Student: A glutamate on the target's helix sits in a cluster of hydroxyl groups from the binder. What are these two proteins?

Tutor: The target is a DRBM domain-containing protein, and the binder is a nanobody, numbered sequentially along its chain. All structures and effects here are computed by a prediction model rather than measured.

Student: Here are the sequences.

Target: MNSAESYEVRVMRYSRFAPDDTTSGYQVVHLISGRPVARFYIGNLTKESAFNHARILCNVLNREEAERDA

Starting binder: QVQLVESGGGLVQAGGSLRLSCTASGRTFSDSYVAWFRQAPGKEREFLATVSWRTGIPYYMDSVKGRFTISRDKGKNTVYLQMDSLKPEDTAVYYCTATYVSEPFETYWGQGTQVTVSS

Modelled complex:
């Protein structure tokens, strides 16, 4: 049936060849499909703002997915 | 082919109010989360608030909580940002975005609407 979470926030890097500790942004990923549904890049946003937006959207998506199943 | 269009920007004195609107063409807001960002001159783009199209439940950053209200009208396929107690620091280009969680999984951005708050 349903898991407790359908979406998660994942860190994005500039490339797989960049240093491991570099972050280009954050994405929200639908776990079953593996698809990113939103991306929030550092540059247009601060690191904190990009993470907060991704986290808020991810929490909203999981809450509403759980409500749809209830 | 999907376009978001912001409107309602303009010049307003400090303490005043404006209501911004965002509409979509080419795709309704169904299965989306609609957000407002702003970008002040010389600053980075800032997330302000988002609303679930399905539930209408809003979420705000602390910087605008209590002064700004995000809402949606399903009948008009429109999202609003009501801005009250405006300050010169609110002067910015305001952008609407829509993030869809159904195919095609896309995020769209509007071109922005200018809000200028004079002292």
């Amino acid at each position: 049936m349903n898991s407790a979470e359908s979406y998660e926030v994942r860190v994005m890097r500039y490339s797989r060849f960049a240093p491991d500790d570099t972050t280009s942004g954050y994405q929200v990923v639908h776990l079953i499909s593996g698809r990113p549904v939103a991306r929030f890049y550092i540059g247009n946003l601060t690191k904190e703002s990009a993470f907060n937006h991704a986290r808020i959207l991810c929490n909203v998506l999981n809450r509403e997915e759980a409500e749809r199943d209830a | 082919q999907v376009q978001l269009v912001e409107s309602g920007g303009g010049l307003v004195q400090a303490g005043g109010s404006l209501r911004l609107s965002c509409t979509a063409s080419g795709r309704t807001f169904s299965d989306s989360y609609v957000a407002w960002f702003r970008q002040a001159p010389g600053k980075e783009r800032e997330f302000l608030a988002t609303v679930s199209w399905r539930t209408g439940i809003p979420y705000y950053m602390d910087s605008v909580k209590g002064r700004f209200t995000i809402s949606r009208d399903k009948g008009k396929n429109t999202v609003y940002l009501q801005m009250d107690s405006l300050k010169p620091e609110d002067t910015a280009v305001y952008y609407c975005t829509a993030t869809y969680v159904s195919e095609p999984f896309e995020t769209y951005w509007g071109q922005g609407t200018q809000v200028t708050v004079s002292s």

That makes the glutamate the target's E64. Binder Y33, in CDR1, hydrogen-bonds to it and rests against target L57, V60 and L61. What is the net effect of Y33S?

Tutor: A predicted net loss in binding, with no reliable placement on the target. Serine keeps a hydroxyl but probably cannot cover the hydrophobic patch or reach E64.

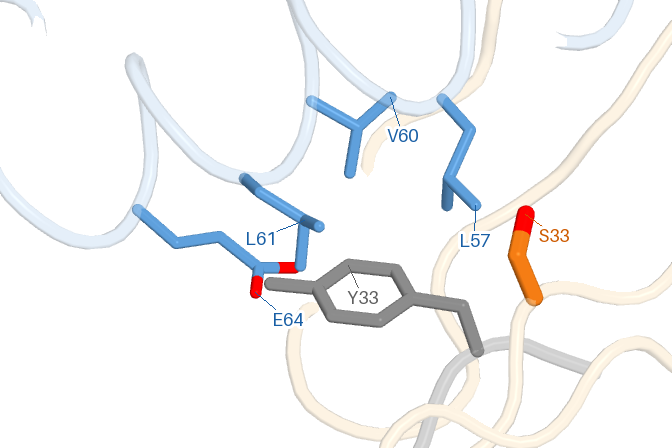
Y33S beside target L57, V60, L61 and E64, with the old side chain gray, the new one orange and target residues blue. Each close-up shows one of several predicted models, with close polar atoms joined by dashes; only those that persist from model to model count as bonds in the text.

Student: Binder S52, in CDR2, also hydrogen-bonds to E64, while E103, in CDR3, forms a salt bridge with target R35. How does S52Y with E103L affect binding strength?

Tutor: Predicted strength decreases, and the binding arrangement is uncertain. Tyrosine may crowd E64, and leucine cannot form the salt bridge, so either could be responsible.

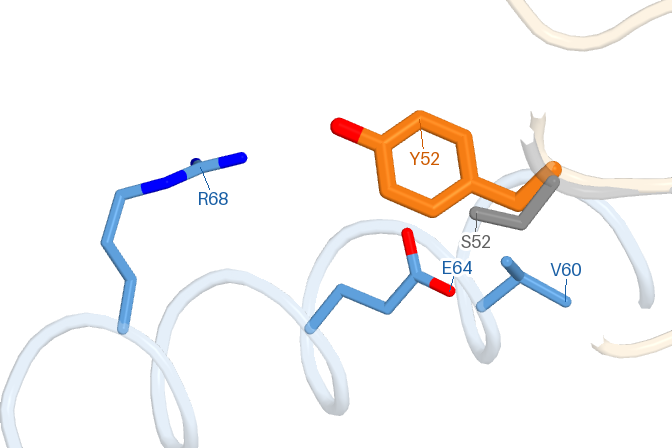
S52Y laid onto the parent's pose, near target V60, E64 and R68.

Student: Binder R54 lies near target R68, a like charge. Does R54N, paired with S52T at the E64 hydrogen bond, gain or lose affinity?

Tutor: It loses predicted affinity and has no dependable pose. Removing a repulsion sounds helpful, but threonine's added methyl may fit poorly, or the arginine may be useful near acidic E64.

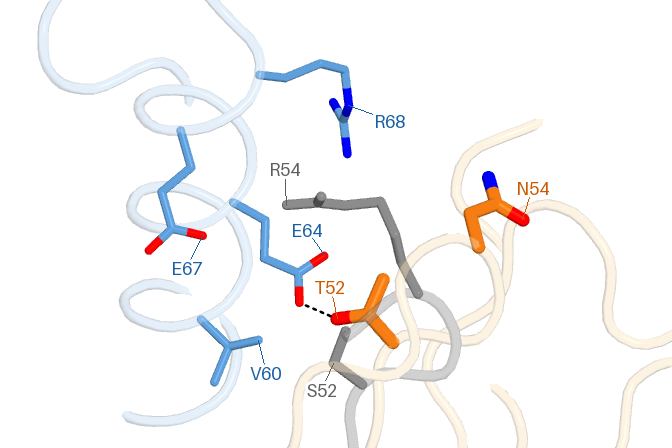
S52T and R54N with target V60, E64, E67 and R68.

Student: Binder Y59, in CDR2, lies against target I56 and V60. What is the net effect of Y59F together with Y33D at the hydrophobic patch?

Tutor: A computed net loss, again without a trustworthy pose. Aspartate would put negative charge near leucines and E64, a plausible cause, though Y59F may contribute.

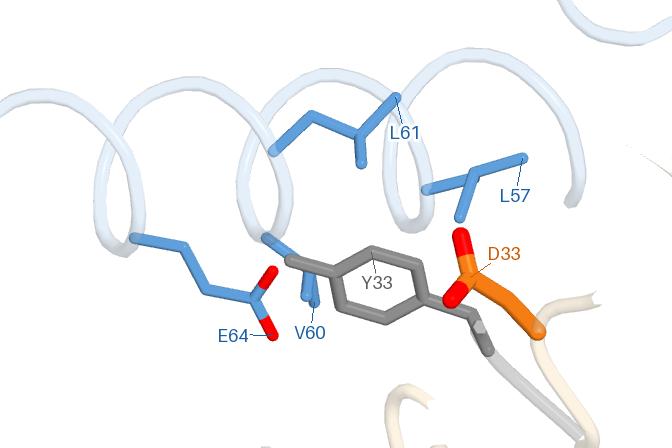
Y33D with target L57, V60, L61 and E64.

Student: Binder Y100, in CDR3, only grazes target V37. What is the impact of Y100F?

Tutor: Predicted binding strength is essentially unaffected. Phenylalanine grazes V37 too, so the hydroxyl seems to matter little. The starting design remains the parent, the best so far, on which each variant is built.

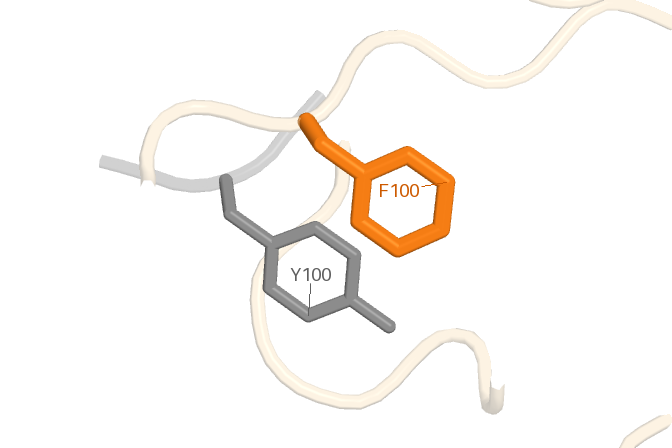
Y100F, with no target residue close enough to draw.

Student: Does Y59R, replacing the ring against I56 and V60, gain or lose affinity?

Tutor: It gains predicted affinity and becomes the parent. Arginine keeps those contacts and adds packing and a hydrogen bond with target N59. Its long chain and polar tip apparently suit this spot despite target R63 nearby. Elsewhere, the backbone of binder F47 bonds to target S49 and binder I57 meets R63, while binder V101 leaves L61.

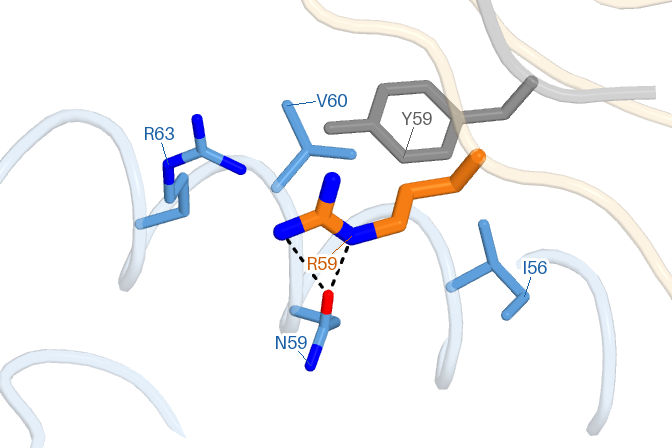
Y59R with target I56, N59, V60 and R63.

Student: What is the net effect of S52R alone, replacing the serine bonded to E64?

Tutor: A large predicted loss, with no convincing placement. Arginine could pair with glutamate in principle, but there is probably room only for a small side chain.

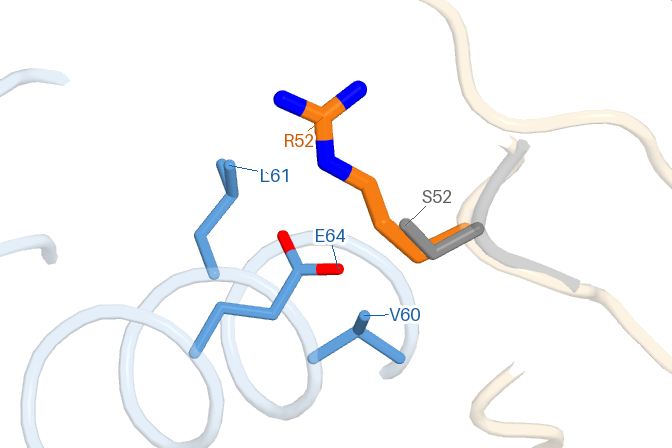
S52R laid onto the parent's pose, near target V60, L61 and E64.

Student: In CDR2, T55 touches and hydrogen-bonds to E64, while P58 has no lasting target contact. How do T55S and P58A affect binding strength?

Tutor: Predicted strength increases greatly, and both are carried forward. S55 keeps threonine's contacts, and A58 makes no steady ones. Binder R54 now forms a salt bridge with E64, I57 packs against E64, and A35 meets target H53. The loop may settle better without the methyl or the proline ring, but neither replacement can be credited alone.

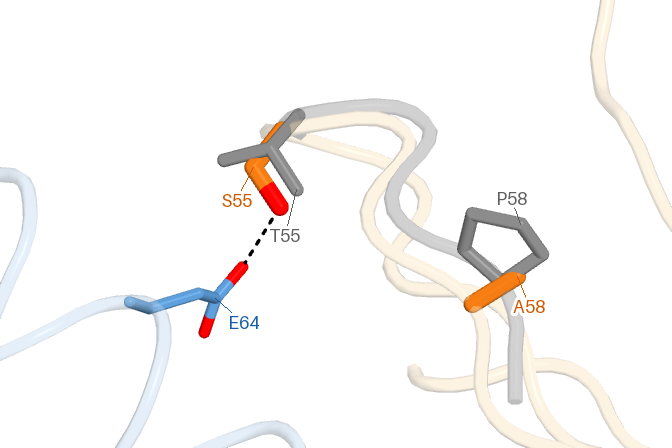
T55S and P58A with target E64.

Student: S52 still bonds to E64 in this parent. Does S52R gain or lose affinity here?

Tutor: It loses a great deal of predicted affinity, and no reliable pose emerges. The altered loop seems no more able to hold arginine.

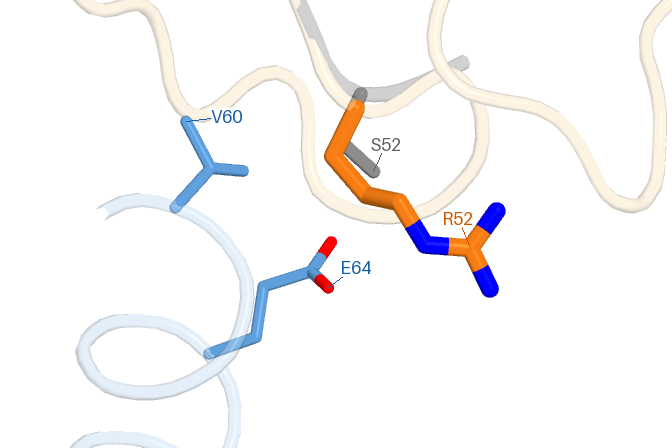
S52R laid onto the updated parent's pose, near target V60 and E64.

Student: Binder T99, in CDR3, now rests on target F40. What is the net effect of T99N combined with S52Y at the E64 bond?

Tutor: A large computed loss, leaving the placement uncertain. Crowding at 52 fits the earlier variants, but the more polar asparagine may also suit F40 poorly.

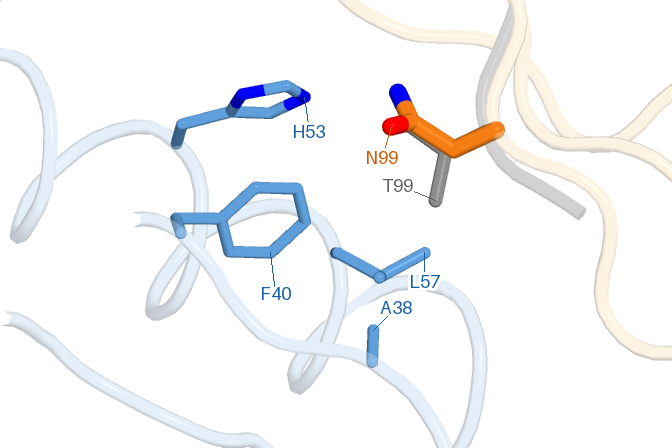
T99N laid onto the parent's pose, near target A38, F40, H53 and L57.

Student: Binder V101, in CDR3, contacts target V37. What is the impact of V101M?

Tutor: Predicted strength is about the same, so the parent stays. Methionine keeps V37 and reaches L61, and binder F105 picks up target R39. The contacts don't explain why that brings no benefit.

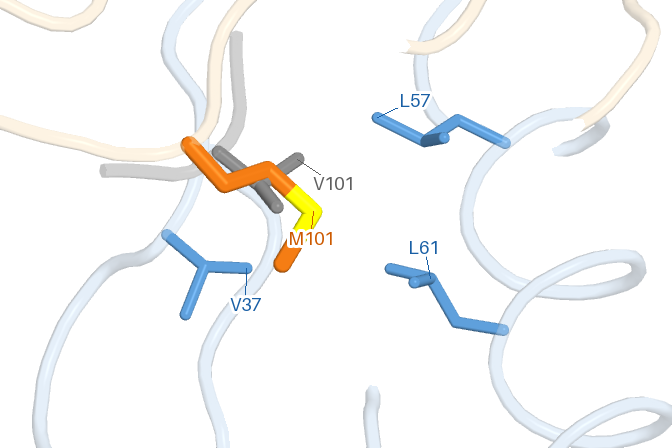
V101M with target V37, L57 and L61.

Student: Binder I57 lies against R63 and E64, while R59 runs along I56, N59, V60 and R63, bonding to N59. Does I57F with R59Y gain or lose affinity?

Tutor: It loses heavily in the prediction. F57 adds target E67 and Y59 keeps the packing, but the N59 hydrogen bond disappears, as does binder F105's contact with target P36. That agrees with the earlier preference for arginine at 59, although F57 may share the cost.

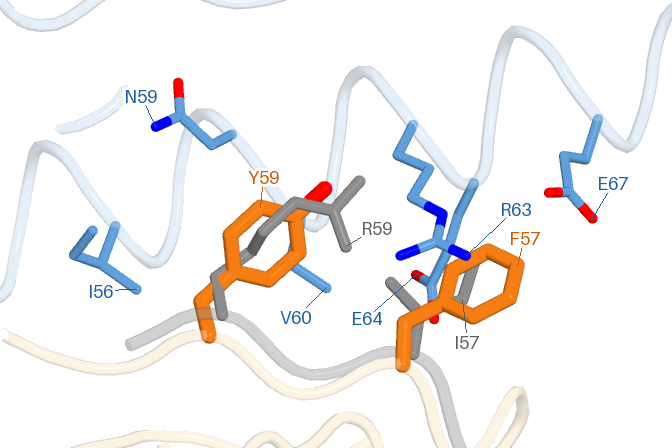
R59Y and I57F with target I56, N59, V60, R63, E64 and E67.

Student: Y33 still covers L57, V60 and L61 and bonds to E64. What is the net effect of Y33M?

Tutor: A large predicted loss. Methionine holds L57 and V60 but gives up L61 and E64. Binder T99 and V101 gain contacts with the leucines, while A35 and R59 lose some packing. Hydrophobicity alone seems insufficient, and tyrosine's broad ring, its hydroxyl or both probably matter.

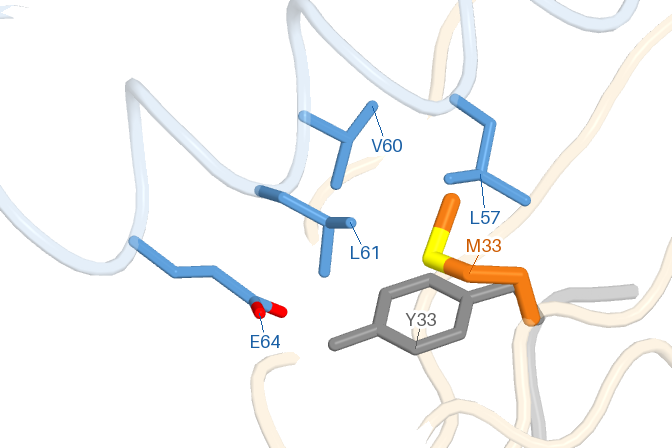
Y33M with target L57, V60, L61 and E64.

Student: How does binding strength respond to I57M, against R63 and E64, plus S102F, at a CDR3 position without steady contact?

Tutor: It is predicted to decrease. M57 adds V60 and binder F105 reaches R39, but R59 stops packing on N59, and F102 finds no lasting partner. Methionine may disturb R59, or the new ring may unsettle CDR3.

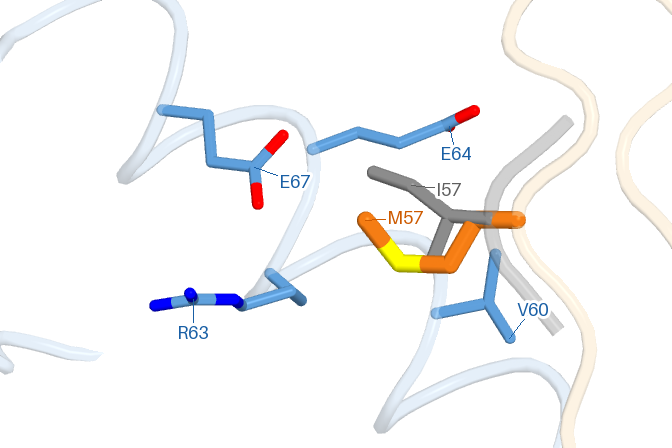
I57M with target V60, R63, E64 and E67.

Student: Binder F105, in CDR3, lies over P36, V37 and A38 on a target strand. Does F105D gain or lose affinity?

Tutor: It gains predicted affinity and becomes the parent. Aspartate forms a salt bridge with target R39 and both touches and hydrogen-bonds to target Y41. Binder Y33 trades V60 and E64 for V37, and binder T50 meets I56 and L57. The new polar pairing likely helps offset the loss of Y33's hydrogen bond.

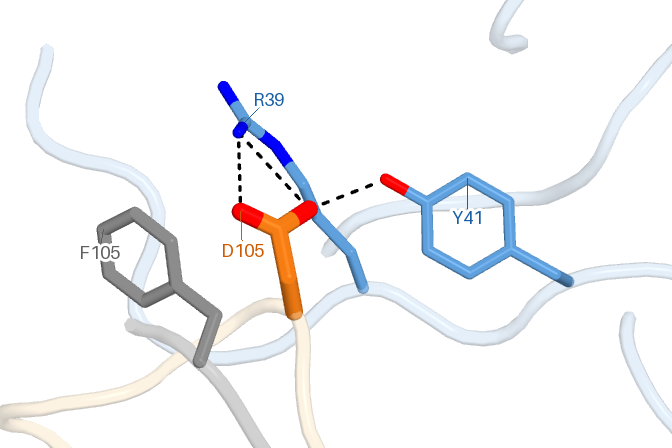
F105D with target R39 and Y41, the old binder laid onto the new pose.

Student: Next door, binder P104 now covers P36, V37 and A38, and its backbone bonds to that of R39. What is the net effect of P104D?

Tutor: A large predicted loss. The pose shifts, D104 makes no stable contact, and the recent gains at Y33 and T50 vanish. Proline probably supplies both a nonpolar surface and a loop shape that presents its backbone to the strand.

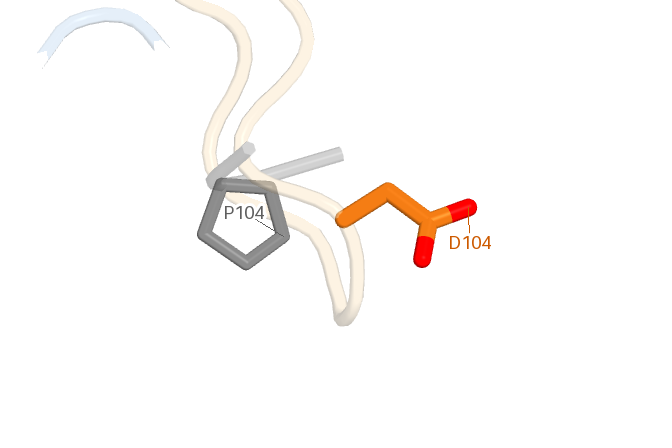
P104D with the old binder laid onto the new pose and no target residue close enough to draw.

Student: D105 engages R39 and Y41, while binder T107 just brushes R39 and F40. What is the impact of D105Y with T107A?

Tutor: Predicted strength decreases. Y105 only skims R39 and Y41, and A107 has no steady contact. Y33 returns to V60 and E64, leaving V37, and T50 loses its packing. Losing the salt bridge is a likely cause, though T107A is not tested separately.

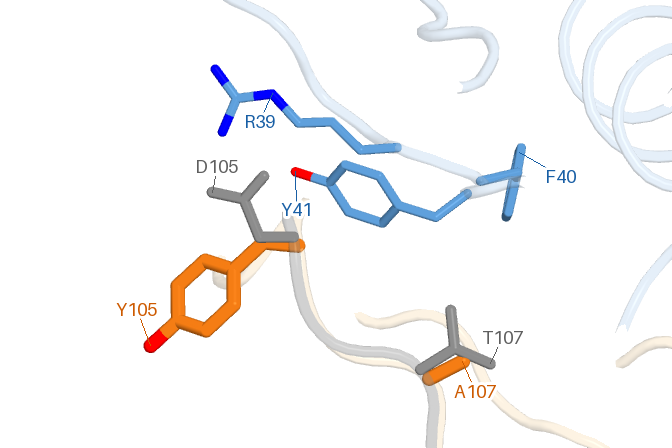
D105Y and T107A with target R39, F40 and Y41.

Student: Binder S55 touches and hydrogen-bonds to E64. Does S55G gain or lose affinity?

Tutor: Neither, as predicted affinity is about unchanged. Glycine bonds to E64 through its backbone, which may make up for the missing hydroxyl. The parent keeps serine.

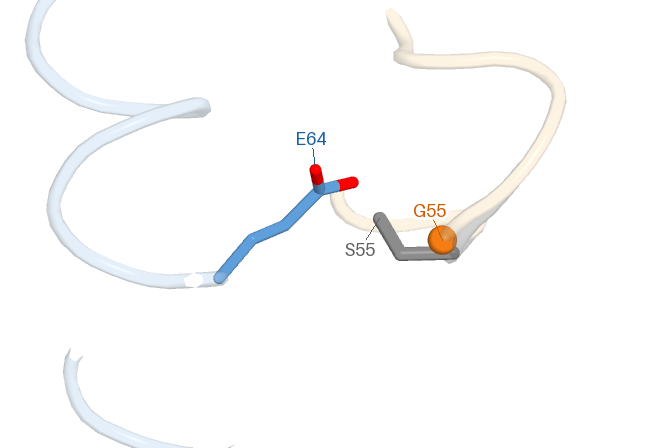
S55G with target E64.

Student: Which design is best overall?

Tutor: The one carrying T55S, P58A, Y59R and F105D. It has a confidently modelled interface and is predicted to bind far better than the start.

Final binder: QVQLVESGGGLVQAGGSLRLSCTASGRTFSDSYVAWFRQAPGKEREFLATVSWRSGIARYMDSVKGRFTISRDKGKNTVYLQMDSLKPEDTAVYYCTATYVSEPDETYWGQGTQVTVSS

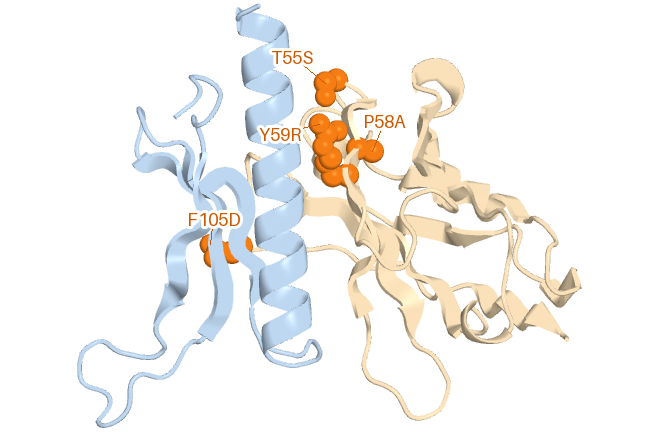
The final complex, with the target pale blue, the binder pale orange and side chains that differ from the start as orange spheres.

Student: So what does this target want from a binder?

Tutor: Along the helix, the predictions favor small residues facing target E64: serine at binder 52, and serine or glycine at 55, in a loop with A58 where R54 supplies a salt bridge. They favor tyrosine at 33 over target L57 and L61, and arginine at 59 to lie along V60 and bond to N59. Framework F37 and F47, never varied, cover the region around target H53.

On the strand, they favor proline at binder 104 against P36, V37 and A38, followed by aspartate at 105 for R39 and Y41. They disfavor bulk at 52, smaller or nonaromatic residues at 33, an acid at 104 and a return to aromatics at 59 or 105. Extra hydrophobic contact alone, as with methionine at 101, brings no predicted gain.